# A nanobody against elongation factor 1-beta

The target was elongation factor 1-beta from a Thermoplasmatales archaeon.

Target sequence: MGKVAIKFKLMPSDVSLNLESIKEQADKIMPHYAKIVKKEISPVAFGLKALFLTVVMPDQSPDEIVEKLEKIEGIESVTVEEVGLI

Starting nanobody, numbered sequentially along the chain: QVQLVESGGGLVQPGGSLRLSCAASGSISSNSVMGWYRQAPGKQRELVAHITSDGRTYYADSVKGRFTISRDNAKNTVYLQMNSLKPEDTAVYYCNEYDWEKWLNSTESIEEEASWGQGTQVTVSS

Predicted structure:
């Protein structure tokens, strides 16, 4: 059974959002078949940071994970940045 | 570093087939993932297919059932069999190779971590 790593970008709706607290919320909502293996906060524009999550999971649609992450309060959008085989 | 040379591109009618090849040389690890990406004019480069050294594959939804990636480890060559070609498959096709463990342990994208070929043009037109 193949596994993939998927890198997600979570964009906050407000520059004041505490992205460190979002890391913990991401762990809580992650389906049991997936594991967050890296969390990184990085600048994406002047004055704006995003949370990047690397998730290891079975080779299947990330749509459930995207939907759950988008429901986190303060998150404006979630995009799949990459998919790689591991 | 891995060096990659693509071949097999060309002009084909809708419904036709092409087989792309990509020969790799240099230091290739057991964590090697080889693949094909494509870039149409005015669009970002997008994944078409990946294959691991032990033969596990991943395909973009847009090509599932039509394209088949395969790998000959003895020749360090990856192939993309493209069947039932459509005009929307027109693009420059790039071969790449990345070490998945190195990629996971870095902050860089596959695009930054991978070695890339020069690309081969595929044109699907009546």
């Amino acid at each position: 059974m193949g596994k993939v790593a998927i890198k997600f970008k979570l964009m906050p709706s407000d520059v004041s959002l505490n992205l460190e607290s979002i890391k913990e919320q991401a762990d809580k909502i992650m389906p049991h078949y997936a594991k967050i293996v890296k969390k990184e906060i990085s600048p994406v524009a002047f004055g704006l940071k995003a949370l990047f999550l690397t998730v290891v999971m079975p080779d299947q649609s990330p749509d459930e994970i995207v939907e759950k992450l988008e429901k986190i309060e303060g998150i404006e959008s979630v995009t799949v940045e990459e998919v790689g085989l591991i | 570093q891995v060096q990659l040379v693509e071949s097999g591109g060309g002009l084909v009618q809708p419904g036709g087939s092409l087989r792309l090849s990509c020969a790799a040389s240099g230091s290739i690890s057991s964590n090697s993932v080889m693949g094909w990406y494509r870039q149409a004019p005015g669009k970002q480069r997008e994944l078409v297919a990946h294959i691991t050294s032990d033969g596990r594959t991943y395909y973009a939804d847009s090509v599932k059932g039509r394209f088949t990636i395969s790998r000959d480890n003895a020749k360090n060559t990856v192939y993309l069999q493209m069947n039932s070609l459509k005009p929307e498959d027109t693009a420059v096709y790039y071969c790449n190779e990345y070490d998945w463990e190195k990629w996971l342990n870095s902050t860089e994208s596959i695009e930054e971590e991978a070695s890339w070929g020069q690309g081969t043009q595929v044109t699907v037109s009546s």

All structures and outcomes described here are unverified predictions, computed rather than measured.

## Leu104→Ile/Glu108→Ser

The mutant Leu104→Ile/Glu108→Ser showed a predicted gain in affinity over the starting nanobody. In CDR3, Leu104 had rested on target Ile86 and made a backbone hydrogen bond to Lys38, whereas Ile104 packed against Thr54. Position 108 kept its backbone bond to target Lys7, now joined by those of binder Trp103 and Ser106, the latter leaving Lys38. Binder Tyr58 lost touch with target Asp59 and Val83. The loop may have settled better around the lysine's positive charge. This mutant became the reference, the design on which further swaps were made.

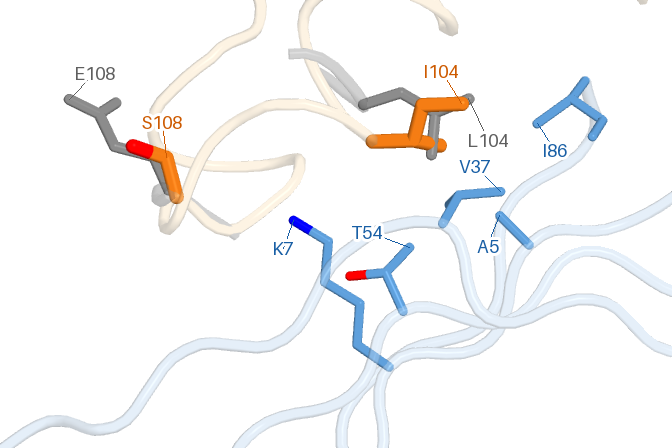
Leu104→Ile/Glu108→Ser near target Lys7, Thr54 and Ile86, with old side chains gray, new ones orange and target residues blue. The close-ups each come from a single predicted structure, whose polar contacts are dashed; only those that persist from model to model count as bonds in the text.

## Tyr58→Arg/Tyr98→Met

The modeled complex suggested that Tyr58→Arg/Tyr98→Met tightened binding. In CDR2, Tyr58 had packed only on target Leu85. Arg58 also reached Val83 and formed a salt bridge with Asp59, while binder His50 gained contact with target Gly84. Met98 gave up the tyrosine's hydrogen bond to the Leu85 backbone. Arginine, a greasy stem with a charged tip, plausibly suited a hydrophobic patch bordered by an acid. Both swaps entered the reference.

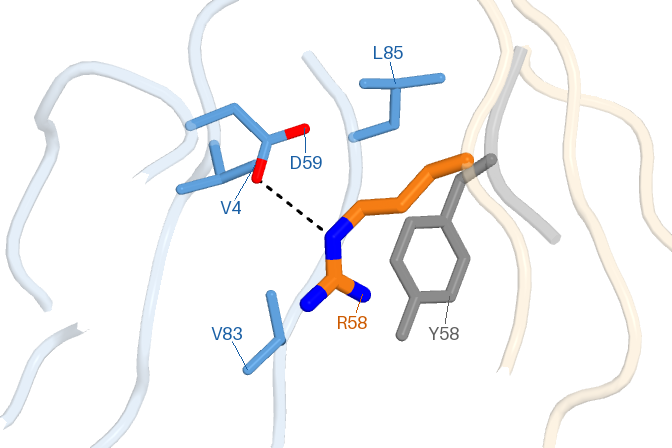
Tyr58→Arg with target Asp59, Val83 and Leu85.

## Trp103→Thr/Ile110→Val

Introducing Trp103→Thr/Ile110→Val was predicted to lower binding sharply, and no reliable complex emerged. In the reference, Trp103 lay across target Ala5, Lys7, Glu82 and Gly84, with its side chain hydrogen-bonded to Glu82, a residue that binder Ile110 also touched. Threonine could hardly cover the same surface as an indole ring, which made it the likelier cause.

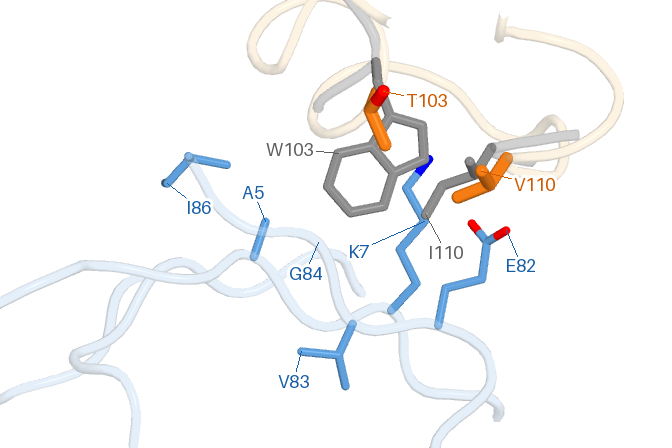
Trp103→Thr/Ile110→Val laid onto the reference pose, near target Ala5, Lys7, Glu82 and Gly84.

## Trp100→Gln/Ile104→Ala

The computed affinity of Trp100→Gln/Ile104→Ala came out far behind the reference. Gln100 still met target Ile86, but Ala104 only grazed Thr54 and its neighbors, and binder Val33 lost target Leu85. Both swaps removed nonpolar bulk from CDR3, so poorer burial was a reasonable explanation.

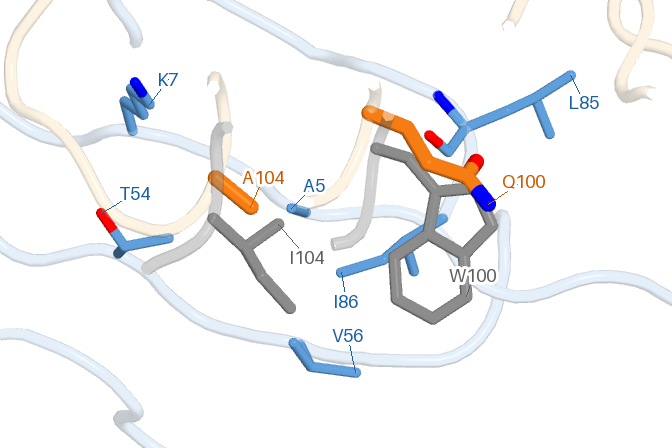
Trp100→Gln/Ile104→Ala with target Thr54, Leu85 and Ile86.

## Ser106→Gln/Ile110→Leu

The Ser106→Gln/Ile110→Leu mutant showed a large predicted loss in affinity. Both positions kept their backbone bonds, to target Lys7 and Glu82 respectively, and binder Thr107 gained a hydrogen bond to target Glu40. However, Leu110 no longer packed on Glu82, and binder Val33 parted from target Leu85. These modest shifts did not fully explain the drop.

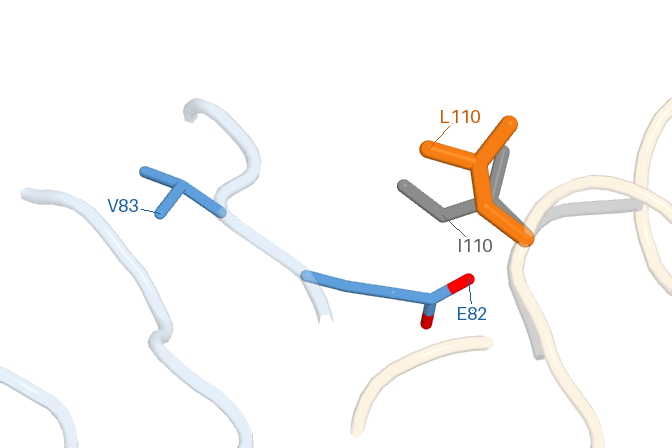
Ile110→Leu beside target Glu82 and Val83.

## Thr52→Ser/Arg56→Trp

In the model, Thr52→Ser/Arg56→Trp tightened binding relative to the reference. In CDR2, Arg56 had hydrogen-bonded to the backbone of target Ile86. Trp56 instead spread over Met1, Gly2, Asp59 and Leu85 and hydrogen-bonded to Asp59. Its broad ring and NH donor seemed well matched to this mixed surface, probably outweighing the Leu85 packing that faded with Ser52. Both swaps were carried into a new reference.

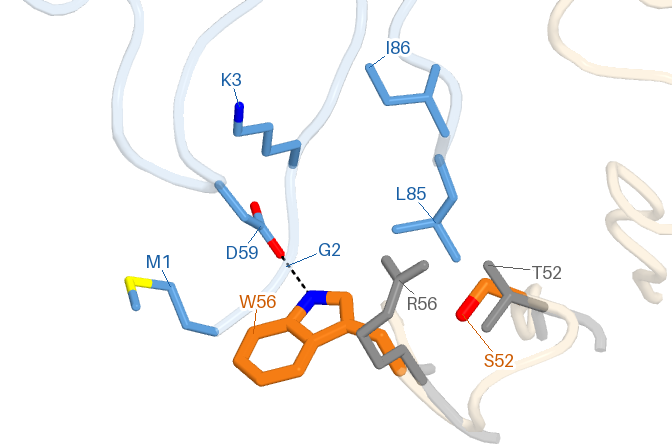
Thr52→Ser/Arg56→Trp with target Met1, Gly2, Asp59, Leu85 and Ile86.

## Arg58→Gly/Ile104→Arg

Introducing Arg58→Gly/Ile104→Arg greatly lowered predicted binding and left the docking uncertain. Glycine could supply neither the salt bridge to target Asp59 nor the packing around it. Arginine put a bulky cation where isoleucine had met target Thr54, near Lys7. Either swap might have been enough.

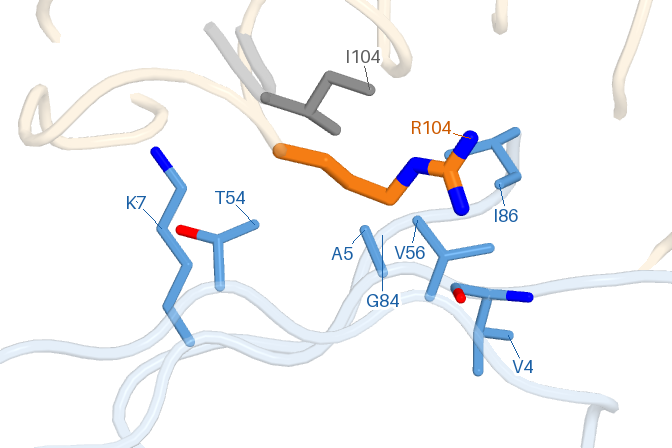
Ile104→Arg laid onto the reference pose, near target Ala5, Lys7 and Thr54.

## Ile104→Val/Ser108→Arg

The predicted affinity of Ile104→Val/Ser108→Arg came out about even with the reference, which was kept. The shorter valine only brushed target Thr54, and Arg108 preserved the bond to target Lys7. That bond came from the backbone, which probably explained why glutamate, serine and arginine could all make it.

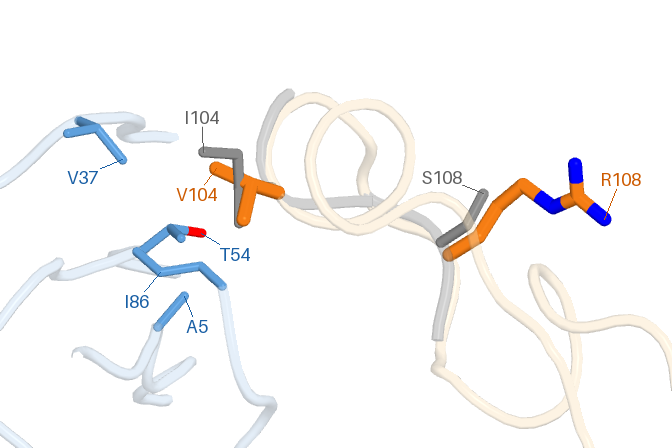
Ile104→Val/Ser108→Arg with target Ala5, Val37, Thr54 and Ile86.

## Ile51→Met/Trp103→Ile

For Ile51→Met/Trp103→Ile, the prediction was a large loss in affinity, with no dependable binding mode. Binder Ile51 had scarcely touched target Leu85, so suspicion fell on position 103. Isoleucine was hydrophobic, but it offered neither a flat face for the target's strands nor a donor for Glu82.

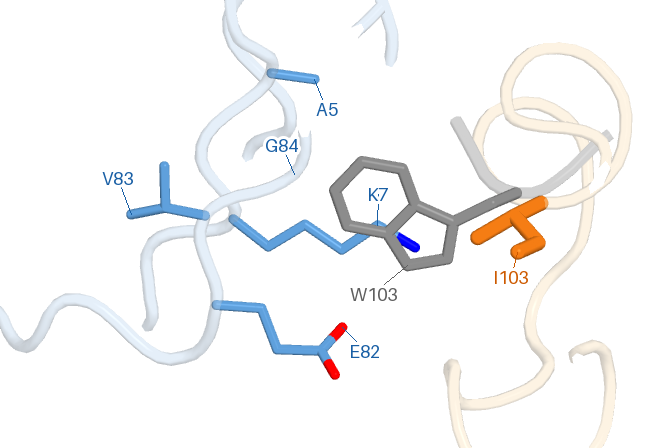
Trp103→Ile laid onto the reference pose, near target Ala5, Lys7, Glu82 and Gly84.

## Thr107→Ser/Ser108→Arg

The modeled complex suggested that Thr107→Ser/Ser108→Arg left binding essentially unchanged. Ser107 hydrogen-bonded to target Glu40, where threonine had packed, and Arg108 again held target Lys7 through its backbone. Binder Ile104 slipped off target Thr54. The small gains and losses apparently balanced, and the reference stayed.

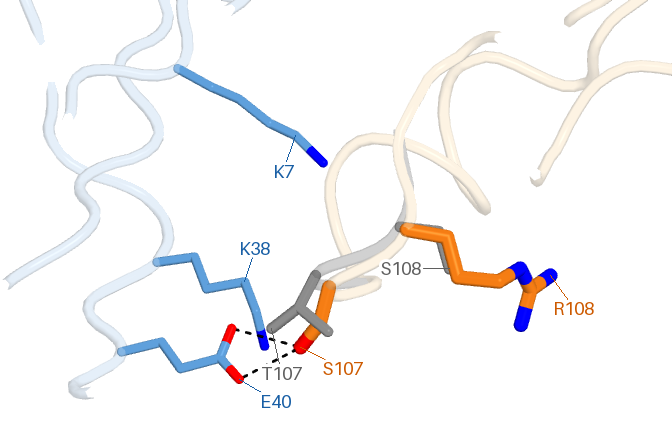
Thr107→Ser/Ser108→Arg with target Lys7, Lys38 and Glu40.

## Ile104→Lys/Ile110→Leu

Introducing Ile104→Lys/Ile110→Leu was expected to lower binding severely, and the mutant could not be placed with confidence. Like arginine before it, lysine brought positive charge to a site beside target Thr54, Lys7 and Lys38, where it may have been repelled. Yet Leu110, replacing the isoleucine against target Glu82, had also appeared in an earlier weak mutant.

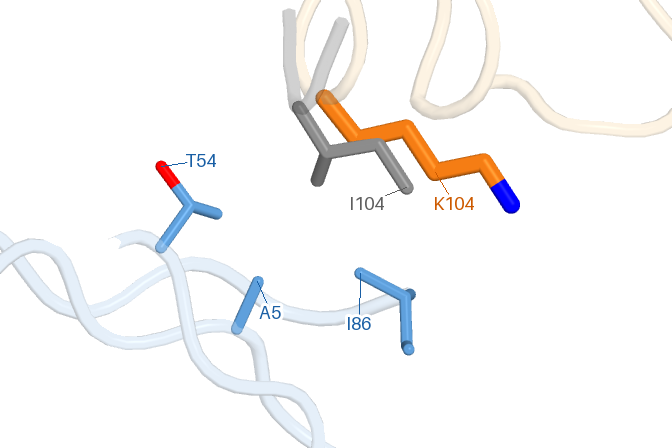
Ile104→Lys laid onto the reference pose, near target Ala5, Thr54 and Ile86.

## Ile51→Tyr/Arg58→Ile

The modeled affinity of Ile51→Tyr/Arg58→Ile fell far behind the reference. Ile58 packed on target Leu85 alone, without the salt bridge, and Tyr51 made no lasting contact. Binder Trp56 lost its hydrogen bond to target Asp59, His50 left Gly84, and Val33 shifted from Leu85 to Ile86. Nonpolar packing at 58 seemed insufficient, although the tyrosine could also have disturbed CDR2.

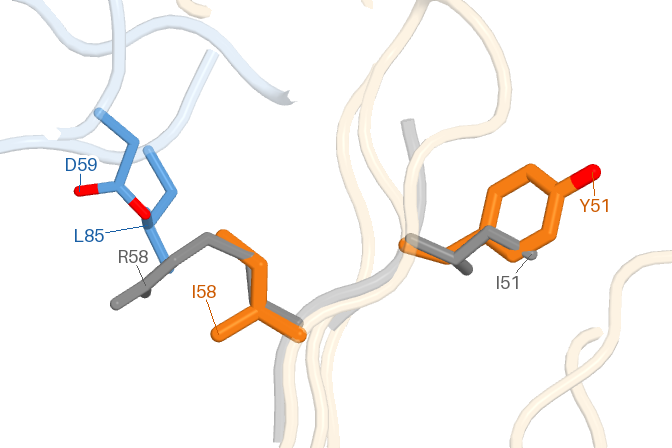
Ile51→Tyr/Arg58→Ile near target Asp59 and Leu85, with the earlier binder laid onto the new pose.

## His50→Arg/Ile110→Val

The His50→Arg/Ile110→Val mutant gave a steep loss in predicted affinity. Val110 kept the isoleucine's contacts with target Glu82. Arg50, however, only skimmed target Leu85, where histidine had packed on both Gly84 and Leu85, and binder Trp56 lost Asp59 and Leu85. The long, charged side chain probably fitted poorly here and unsettled the rest of CDR2.

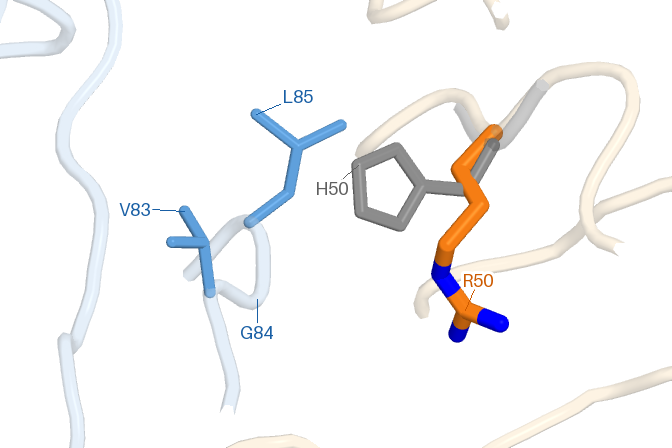
His50→Arg with target Val83, Gly84 and Leu85.

## Trp56→Arg/Thr107→Gly

According to the model, Trp56→Arg/Thr107→Gly loosened binding. Arg56 hydrogen-bonded to the backbone of target Lys3 and Ile86 but gave up the ring's packing and its bond to Asp59. Gly107 had no side chain to rest on target Glu40. The new polar contacts apparently did not repay these losses.

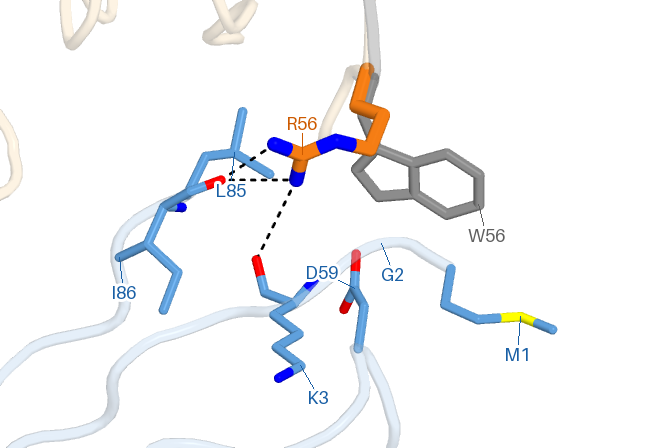
Trp56→Arg with target Met1, Gly2, Lys3, Asp59 and Ile86.

## Trp56→Arg/Trp103→Ile

Introducing Trp56→Arg/Trp103→Ile cut predicted binding drastically and yielded no trustworthy complex. It removed both the ring beside target Asp59 and the ring beside Glu82. Arg56 had been compatible with docking in other designs, whereas every replacement of Trp103 had left the pose unresolved, pointing to Trp103 as the main anchor.

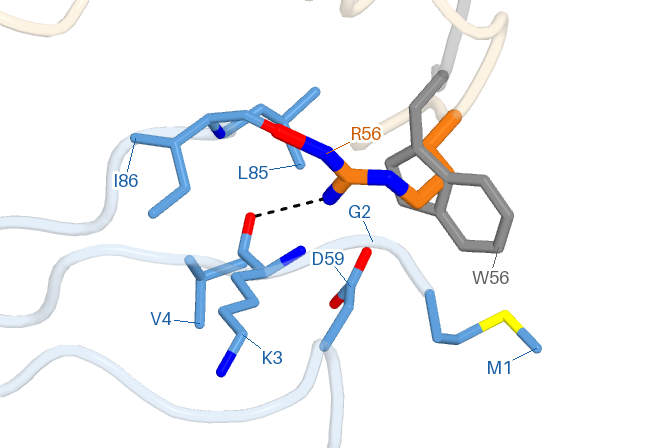
Trp56→Arg near target Met1, Gly2, Asp59 and Leu85.

## Ser109→Thr/Ile110→Gln

The computed affinity of Ser109→Thr/Ile110→Gln came out roughly level with the reference, which was retained. Position 109 remained peripheral. Gln110 kept the packing and backbone bond to target Glu82, and its amide added hydrogen bonds to Glu82 and the Val83 backbone, while binder Trp56 lost its packing on target Asp59. The new bonds may merely have replaced bonds to water.

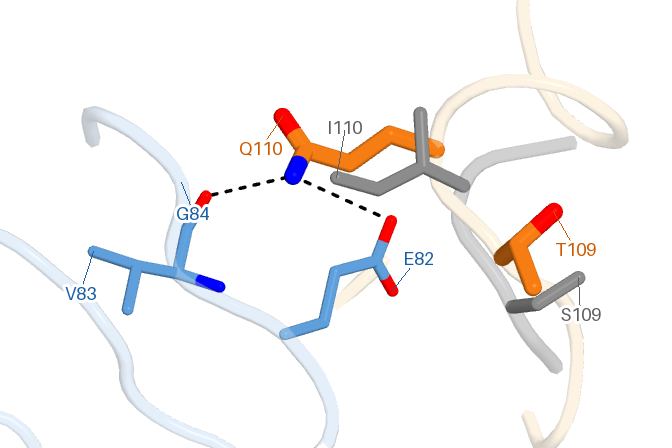
Ser109→Thr/Ile110→Gln with target Glu82, Val83 and Gly84.

## Ile51→Lys/Arg58→Tyr

The mutant Ile51→Lys/Arg58→Tyr showed a large computed loss in affinity. Tyr58 reached only target Leu85, and Lys51 found no stable partner. Binder His50 gained a hydrogen bond to the Leu85 backbone, but Val33 lost Leu85 and Trp56 lost Asp59. The missing salt bridge probably mattered, though a charge at the normally inward-facing position 51 could have contributed.

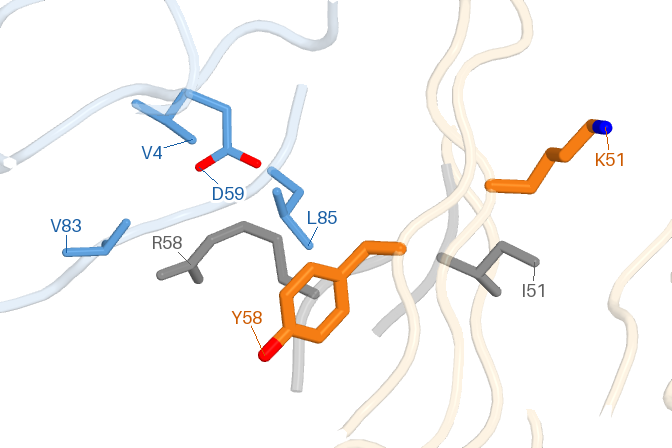
Ile51→Lys/Arg58→Tyr with target Asp59, Val83 and Leu85.

## Trp56→Arg/Ser106→Gly

The modeled complex suggested that Trp56→Arg/Ser106→Gly loosened binding greatly. Arg56 touched target Gly2 and bonded to the Lys3 and Ile86 backbone, without engaging Asp59. The backbone bond from position 106 moved from target Lys7 to Lys38. The drop exceeded that of Trp56→Arg/Thr107→Gly, hinting that serine helped to hold the loop in shape.

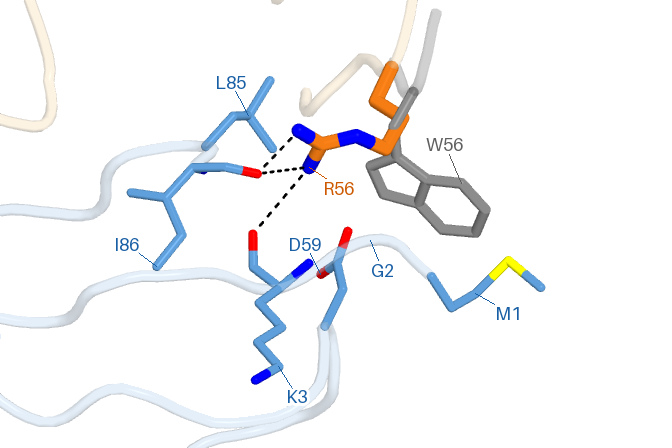
Trp56→Arg with target Gly2, Lys3, Asp59 and Ile86.

## Ser52→Asn/Arg58→Gln

Introducing Ser52→Asn/Arg58→Gln was predicted to lower binding. Asn52 gained a hydrogen bond to the backbone of target Ile86, but neutral Gln58 packed only on Leu85, and binder His50 lost target Gly84. Position 58 probably needed arginine's reach and charge to engage target Asp59.

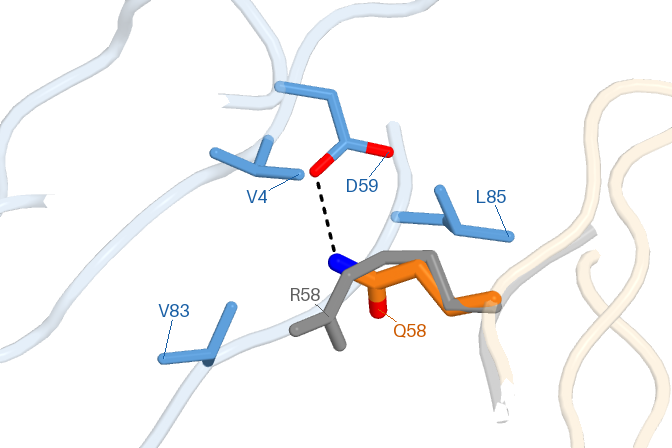
Ser52→Asn/Arg58→Gln is represented by the Arg58→Gln swap, near target Asp59, Val83 and Leu85.

## The resulting design

The best design combined Thr52→Ser/Arg56→Trp/Tyr58→Arg/Tyr98→Met/Leu104→Ile/Glu108→Ser. It was predicted to bind far better than the starting nanobody, with a confidently modeled interface.

Final sequence: QVQLVESGGGLVQPGGSLRLSCAASGSISSNSVMGWYRQAPGKQRELVAHISSDGWTRYADSVKGRFTISRDNAKNTVYLQMNSLKPEDTAVYYCNEMDWEKWINSTSSIEEEASWGQGTQVTVSS

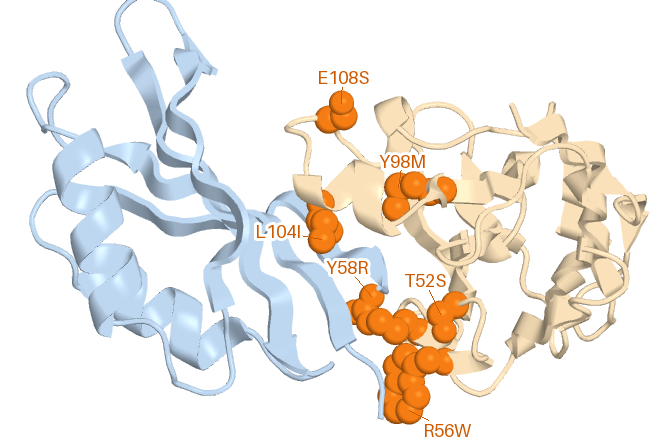
The whole final complex, with the target pale blue, the binder pale orange and side chains that differ from the start as orange spheres.

## What the predictions favored

Because swaps came in pairs, each preference was an inference. In CDR3, the predictions favored tryptophan at 103, lying across target Ala5, Lys7, Glu82 and Gly84, and a branched aliphatic residue at 104 near Thr54. They also favored keeping binder Trp100 on target Ile86 and Ser106 beside Lys7. In CDR2, they favored tryptophan at 56 and arginine at 58, both engaging target Asp59 and Leu85, with binder His50 and the CDR1 residue Val33 completing the packing around Leu85.

There was more freedom at binder positions 107 to 110, where serine at 107, arginine at 108, threonine at 109 and glutamine at 110 appeared in mutants with little predicted change. The predictions argued against replacing Trp103, Trp56 or Arg58, shrinking 104 to alanine, and placing a long cation at 50 or 104. Replacing Ile51, or putting leucine or valine at 110, also warranted caution, as these swaps appeared only in mutants predicted to bind much more weakly.